Interviewer: A histidine sits in a loop just ahead of a strand in our target, a DUF2690 domain-containing protein from Actinomycetes. We start with an 80-residue minibinder.

Target: MRVLAASVATAGLLLLPATSAHAATAQPASTGPCYTSPSQKNCDRQDPIKQGCNADAVTVAGFTVTRPWGKIELRWSNHCKTNWTRFTAAYESTWAVNVERQSPHLQVGEAVEIAAGGQHYTDMVYAPGPAQACANDVNSDNGACTGYTK

Starting binder: MIKIIKIKWFDEDDELLIYFTTKDGDNYRHYVYDVNTKKLTLLSSFDEDGGEPVADEPVSDSELLELLRSLLARILRRRR

The predicted pose of the binder on its target:
Amino acid sequence: MRVLAASVATAGLLLLPATSAHAATAQPASTGPCYTSPSQKNCDRQDPIKQGCNADAVTVAGFTVTRPWGKIELRWSNHCKTNWTRFTAAYESTWAVNVERQSPHLQVGEAVEIAAGGQHYTDMVYAPGPAQACANDVNSDNGACTGYTK
Amino acid sequence: MIKIIKIKWFDEDDELLIYFTTKDGDNYRHYVYDVNTKKLTLLSSFDEDGGEPVADEPVSDSELLELLRSLLARILRRRR
């Protein structure tokens, strides 16, 4: 229906949960090979937003680590079968943030300056099996992992 | 003075690839270092204003690799 453009015409007042449900079930406007055909080859090391995997992303229940220095969330896209890490820093530093698939083993990580209150997300691992999220401050002993999912 | 401002890594069965970005004044360079083959490859460069990149070779591969190694030691010490 031409009406998918109708959400554009009335976007401000019609942002009901139903439009979110349509976005979660419809192919996102920006997608890539991972979204189209989920696999290690297509998804590993790819950006979850550019691939379209963030459209149905959730934080895995029980896999959030909250500390005075930051918050670590294991993200999951059911469509893409991918995990990545979202980290929120409480203070400015260089933070190492990674996501890790248990088998076959793959760790995908970044070290990046994050301002106080800032967030960073990693690239993905294709992980229908166990994965974990980790972060640490490269300049202190602050760091943790969620532990692996099932 | 050259700084490493961004590092990404992929560690798959101890095949470690390090992608990193350097900043030298207004010049940005993207590299990949393959830890197993010890090969450092310049992928791209540009200046901050989007102009034509300076046609630089990596000026000091050994200094750059030393900076990278020191950062990796701090980054990875808690993941192993």

How do they meet?

Designer: The binder's first strand pairs with the target strand running from Gln107 to Ala111, just past that histidine, His105. Binder Trp9 lies against target Ala96, while the binder's helix and tail reach target Asn136, Val138 and Ser140. Every structure and binding outcome here is computed, not measured. Each step makes swaps in the parent, the best binder so far.

Interviewer: Take Lys8→Tyr + Tyr19→Glu + Ile75→Leu. Lys8 forms a salt bridge with target Asp123, Tyr19 has no lasting contact, and Ile75 touches target Ala96, Ala111 and Val138. Stronger or weaker?

Designer: Weaker, as predicted, with no reliable pose. Tyrosine cannot keep that salt bridge, but any of the swaps could be responsible.

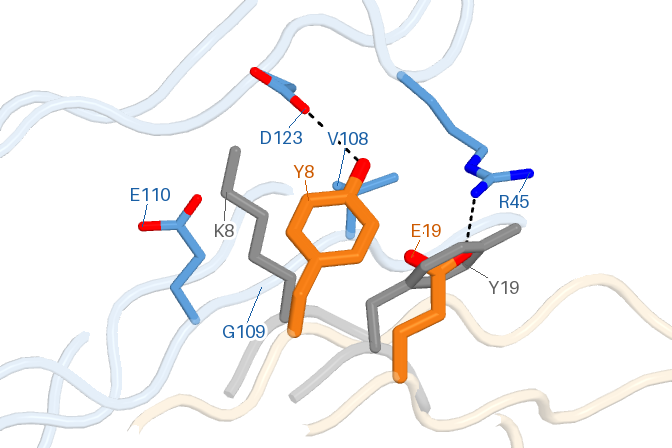
Lys8→Tyr and Tyr19→Glu with target Glu110 and Asp123, showing old side chains in gray, new ones in orange and target residues in blue. Only one of the repeated predictions is pictured each time, with dashes for its possible hydrogen bonds; the discussion ignores those that don't recur across predictions.

Interviewer: Phe10 rests against target Arg45 and Val108. How does Phe10→Glu fare?

Designer: Better in the prediction, so it becomes the parent. Glu10 forms a salt bridge with Arg45, and the pose moves, bonding binder Asp13 to target His105 and binder Arg77 to target Asp141. Shedding the bulky ring may help as much as adding charge.

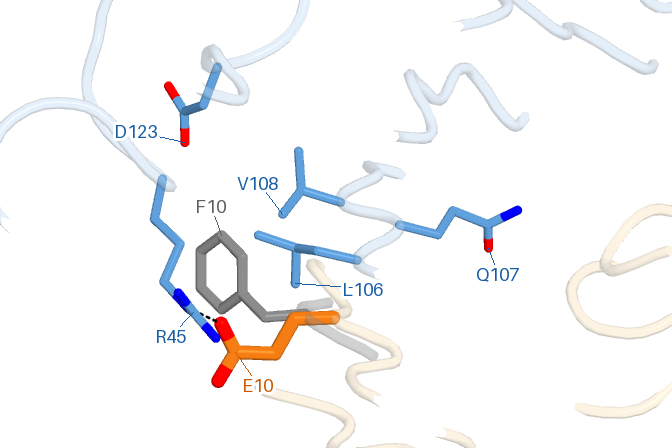
Phe10→Glu with target Arg45 and Val108.

Interviewer: Besides that Asp141 bridge, Arg77 hydrogen-bonds to the target backbone at Asp137 and Ser140. Does Arg77→Lys weaken or strengthen binding?

Designer: Neither; predicted binding is steady, and the parent stays. Lysine only grazes Ser140 and Asp141, so arginine's bonds seem dispensable.

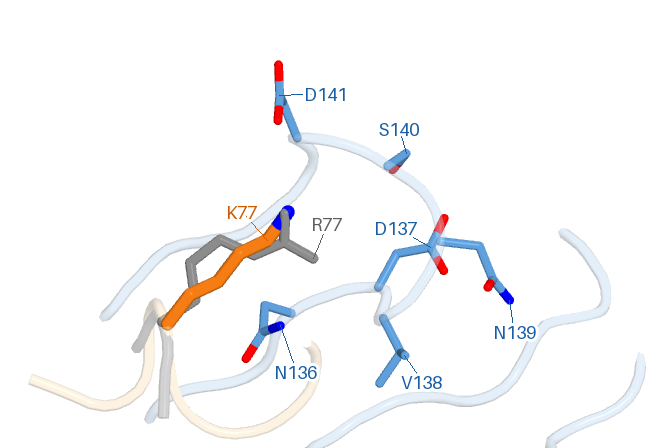
Arg77→Lys with target Asp137, Ser140 and Asp141.

Interviewer: Asp13 bonds backbone to backbone with target His105. After Asp13→Pro, does binding go down?

Designer: Yes, predicted binding falls sharply. Proline touches His105 but loses the hydrogen bonds. It has no backbone NH to donate and restricts the loop, which probably explains the drop.

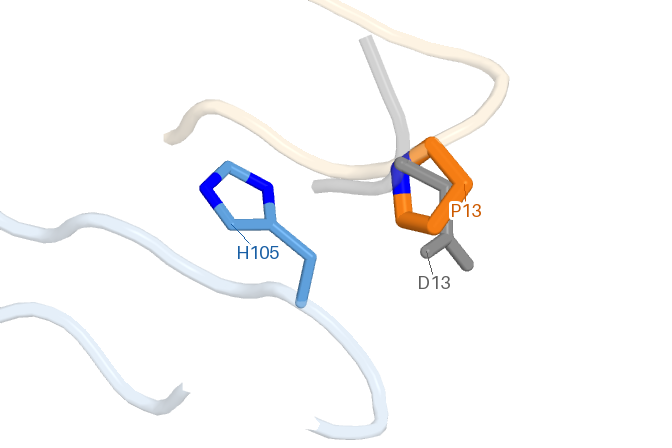
Asp13→Pro with target His105.

Interviewer: Glu12 pairs with target Arg45 and lies against target Leu106. Does Glu12→Tyr make a weaker binder?

Designer: Yes, a weaker one in the model. Tyrosine keeps the Leu106 contact but loses the salt bridge, and binder Asp13 and Arg77 each lose a bond. An acid seems to suit this spot better than a ring.

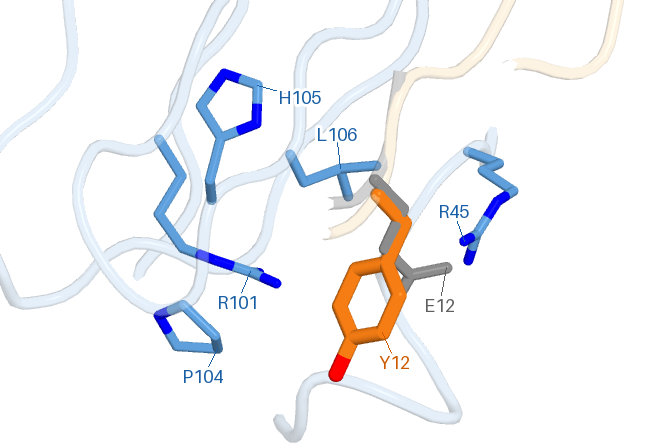
Glu12→Tyr with target Arg45 and Leu106.

Interviewer: Consider Asp14→Trp + Arg77→Lys + Arg79→Pro. Asp14 brushes target His105, Arg77 holds the target's Asp137 to Asp141 loop, and Arg79 skims target Glu100 and Gln107. Is binding left intact?

Designer: Yes, and it is predicted to improve, giving a new parent. In a shifted pose, Trp14 lies against His105, Lys77 bonds to Ser140 and Asp141, and Pro79 meets target Gly143 and Ala144. Lys77 alone was neutral, so the added ring contacts are likelier contributors.

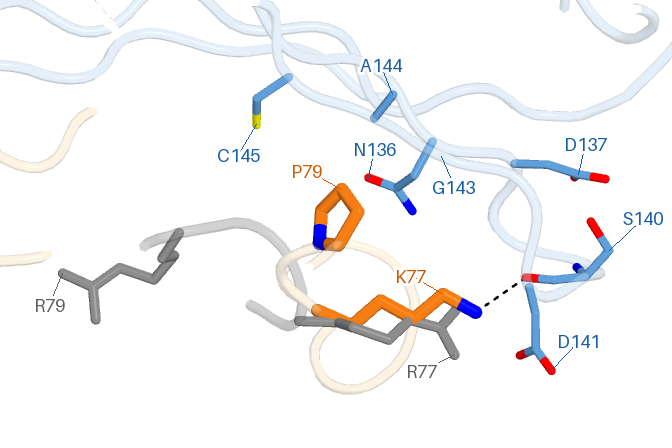
Arg77→Lys and Arg79→Pro with target Asp141, Gly143 and Ala144, the old binder laid onto the new pose.

Interviewer: In Glu10→Ala + Asp47→Asn + Glu48→Ile, only Glu10 has a steady partner, target Arg45. Stronger or weaker?

Designer: Predicted to be on par, so the parent stays. Ala10 still touches Arg45, though both it and binder Glu12 now lack salt bridges there. The earlier gain may therefore owe more to removing phenylalanine.

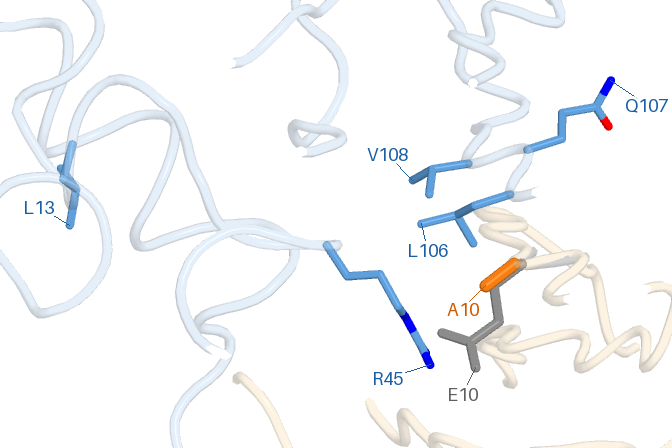
Glu10→Ala with target Arg45 and Val108.

Interviewer: Ile7 pairs through its backbone with target Ala111. How does Ile7→Tyr fare?

Designer: Far worse, the model says. Tyrosine keeps that bond and adds contact with Ala111, so the contacts don't explain it. Perhaps the branched isoleucine supports the binder's own strand.

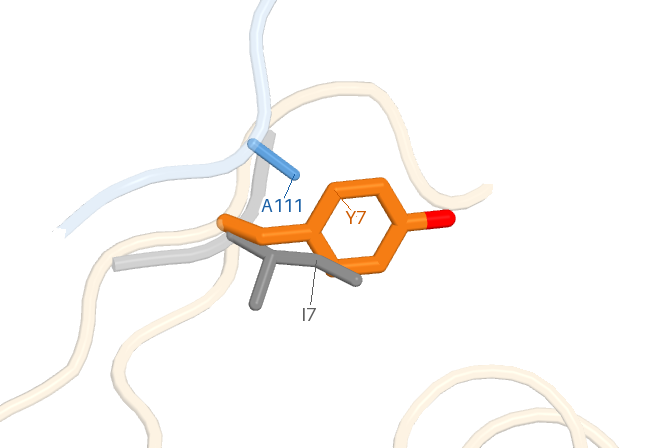
Ile7→Tyr with target Ala111.

Interviewer: Pro79 sits against target Gly143 and Ala144. Does reverting with Pro79→Arg weaken or strengthen binding?

Designer: Neither, by prediction, and we keep proline. Arg79 hardly reaches the target, but the pose adjusts and binder Arg78 takes over at Gly143. That points to Trp14 as the likeliest source of the earlier triple swap's gain.

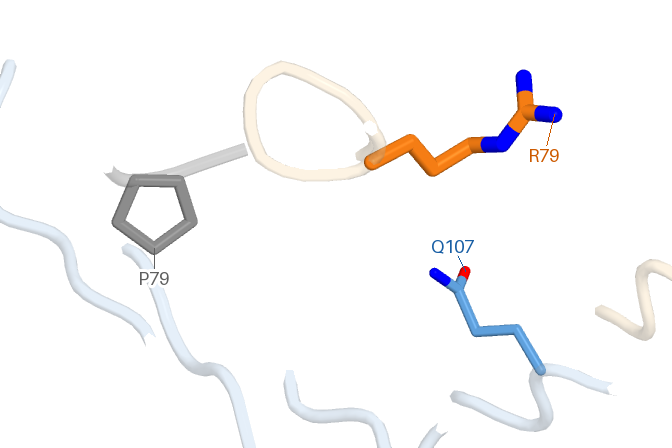
Pro79→Arg with target Gln107, the old binder laid onto the new pose.

Interviewer: Take Lys6→Glu + Glu10→Gln + Asp47→His. Lys6 touches target Ala6, Glu10 bridges to target Arg45, and binder Asp47 has no regular partner. Does binding go down?

Designer: No, it is computed to stay level, so nothing carries forward. Glu6 and His47 make no lasting contact, and Gln10 touches Arg45 without a salt bridge. Again, charge at position 10 looks optional.

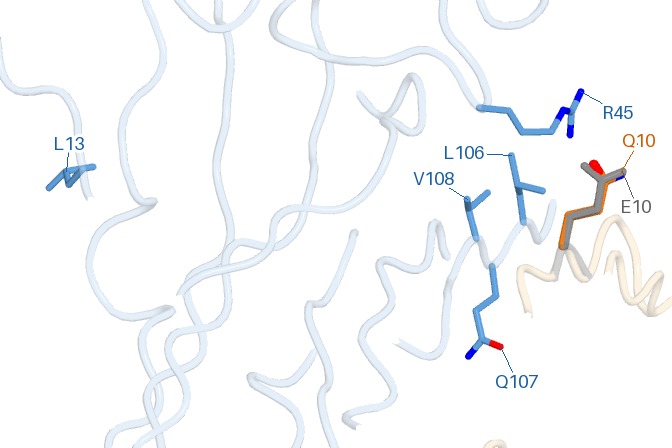
Glu10→Gln with target Arg45 and Leu106.

Interviewer: Consider Asp11→Tyr + Asp13→Ser + Phe46→Val. Both aspartates bond to target His105, Asp11 also pairs with target Gln107, and Phe46 has no steady contact. A weaker binder?

Designer: Yes, much weaker in the prediction. Tyr11 keeps the Gln107 pairing and touches His105, but the hydrogen bonds to that histidine vanish, as does its contact with binder Trp14. Loosening that grip is a plausible cause, though no swap is isolated.

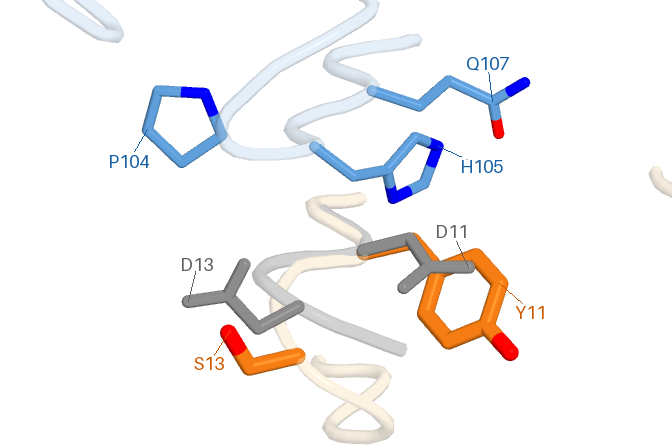
Asp11→Tyr and Asp13→Ser with target His105 and Gln107.

Interviewer: Now Asp13→Tyr + Arg78→Gln + Pro79→Glu. Asp13 bonds to target His105, Arg78 bridges to target Glu100, and Pro79 meets target Gly143 and Ala144. Is binding left intact?

Designer: No, modelled binding is impaired. Tyr13 keeps the backbone bond and reaches target Pro104, but Gln78 only brushes target Asn136 and Glu79 finds no partner. The detached tail may be the cost.

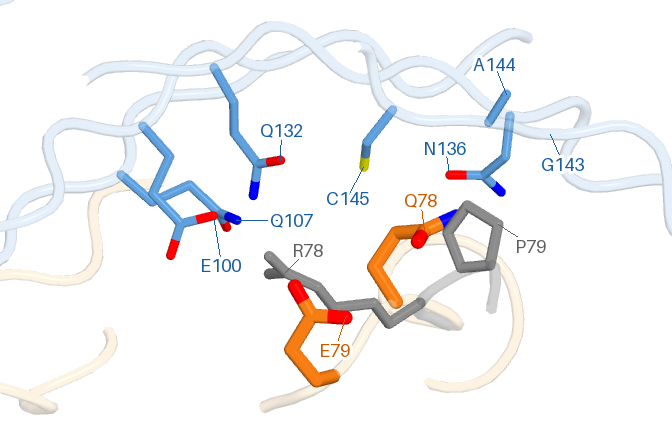
Arg78→Gln and Pro79→Glu with target Glu100, Asn136 and Gly143.

Interviewer: In Glu12→Arg + Phe46→Met + Asp47→Ser, only Glu12 has steady contacts, target Arg45 and Leu106. Stronger or weaker?

Designer: Predicted weaker. Arg12 keeps Leu106 but loses the bridge and sits near target Arg101, where like charges probably repel. The pose moves, and binder Asp11 and Asp13 lose their backbone bonds to target His105.

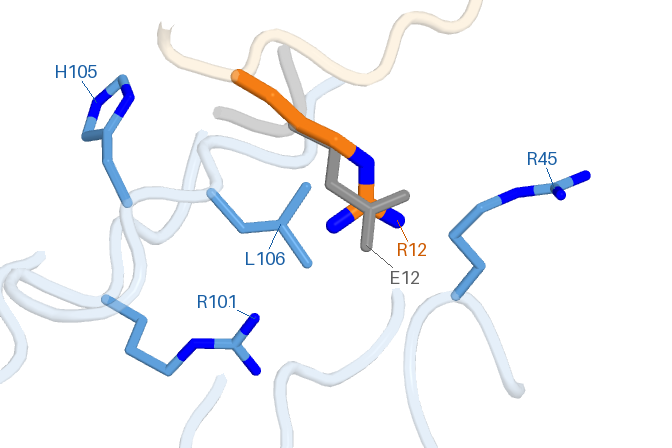
Glu12→Arg with target Arg45, Arg101 and Leu106.

Interviewer: Take Glu12→Trp + Tyr19→Leu + Ile75→Leu. Glu12 has those same partners, Tyr19 has none, and Ile75 touches target Ala111. How does it fare?

Designer: Far worse, as computed. Leu75 keeps Ala111 and Trp12 keeps Leu106, but the Arg45 bridge goes and binder Trp14 leaves target His105. That fits a dislike of rings at position 12, though the other swaps may contribute.

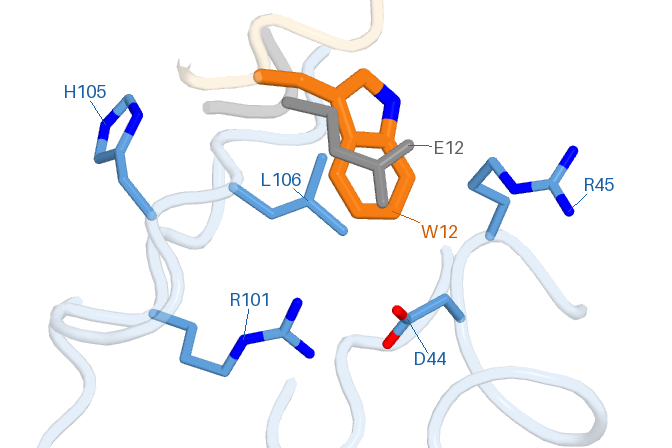
Glu12→Trp with target Arg45, His105 and Leu106.

Interviewer: Thr41→Ala + Phe46→Pro + Asp47→Tyr changes binder residues with no steady target contact. Does it weaken or strengthen binding?

Designer: It strengthens predicted binding and becomes the parent. Of the new residues, only Tyr47 even grazes the target, at Arg45. The pose shifts, and binder Asp49 gains a salt bridge with target Lys50, despite nearing target Asp47 and Asp123. The effect may be indirect, through loop shape, and no single swap can claim it.

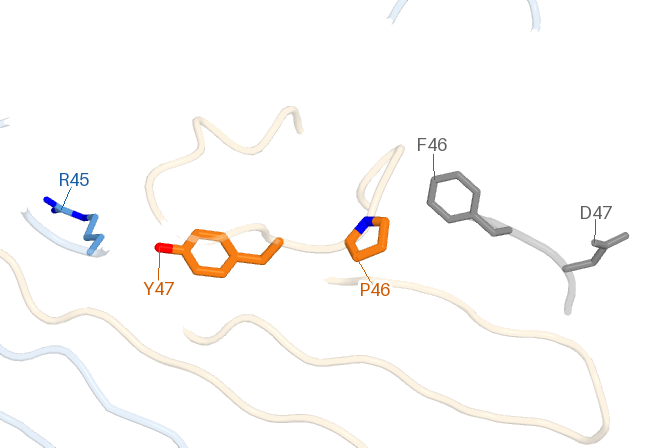
Phe46→Pro and Asp47→Tyr with target Arg45, the old binder laid onto the new pose.

Interviewer: Consider Trp9→Phe + Asp11→Met + Glu12→Trp. Trp9 covers target Ala96 and hydrogen-bonds to target Gln107, Asp11 bonds to target His105, and Glu12 bridges to target Arg45. Does binding go down?

Designer: Yes, steeply in the prediction. The strand pairing survives, but those interactions all go, and binder Asp13 and Trp14 also lose hold of His105. The backbone pairing alone seems insufficient.

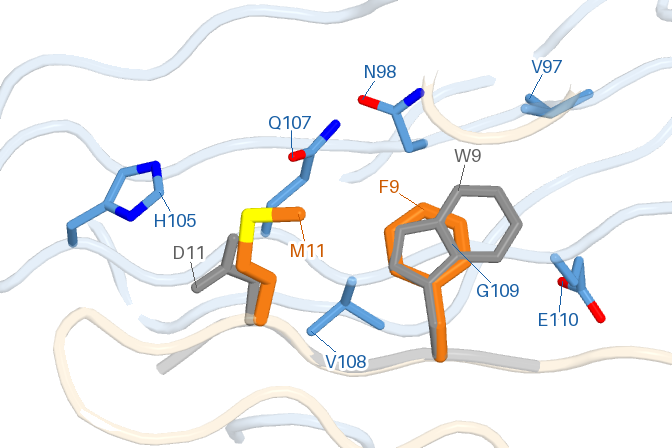
Trp9→Phe and Asp11→Met with target Asn98, His105 and Gln107.

Interviewer: Take Lys8→Met + Glu10→Asn + Asp11→Asn. Lys8 bridges to target Asp123, Glu10 to target Arg45, and Asp11 bonds to target His105 and Gln107. A weaker binder?

Designer: Yes, predicted to be far weaker. Both salt bridges disappear and the pose moves, although Asn11 still bonds to His105 and Gln107. Position 10 tolerated neutral residues before, so suspicion falls on Met8 or Asn11.

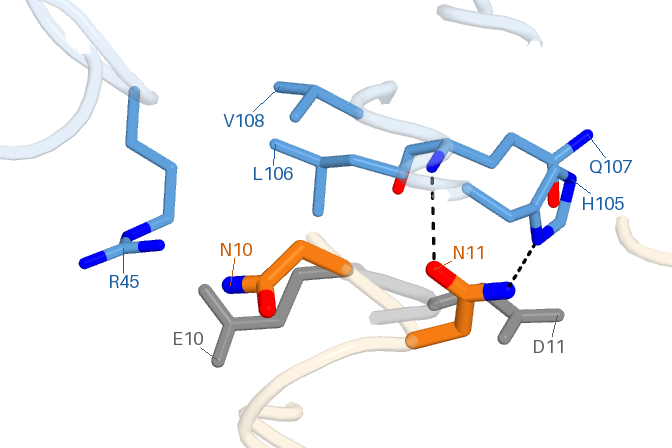
Glu10→Asn and Asp11→Asn with target Arg45, His105 and Gln107.

Interviewer: Which design is best overall?

Designer: The one carrying Phe10→Glu + Asp14→Trp + Thr41→Ala + Phe46→Pro + Asp47→Tyr + Arg77→Lys + Arg79→Pro. It is predicted to bind far better than the start, with a confidently modelled interface.

Final binder: MIKIIKIKWEDEDWELLIYFTTKDGDNYRHYVYDVNTKKLALLSSPYEDGGEPVADEPVSDSELLELLRSLLARILKRPR

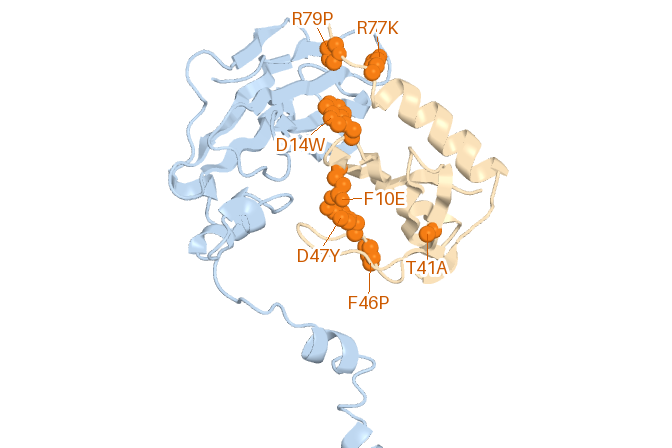
The whole final complex, with the target pale blue, the binder pale orange and side chains that differ from the start as orange spheres.

Interviewer: What does this target want from a binder?

Designer: The predictions favor a strand and following loop, binder positions 7 to 14, laid along target His105 to Ala111. They favor isoleucine at 7, a small or polar residue at 10, an acid at 12 facing target Arg45, and probably tryptophan at 14 against His105. Lys8, Trp9, Asp11 and, further along, Ile75 and Arg78 look worth keeping, though they were only changed in combinations. Positions 77 and 79 are more forgiving. The predictions argue against tyrosine at 7, phenylalanine at 10, rings or positive charge at 12, and proline at 13, where the backbone bonds to His105.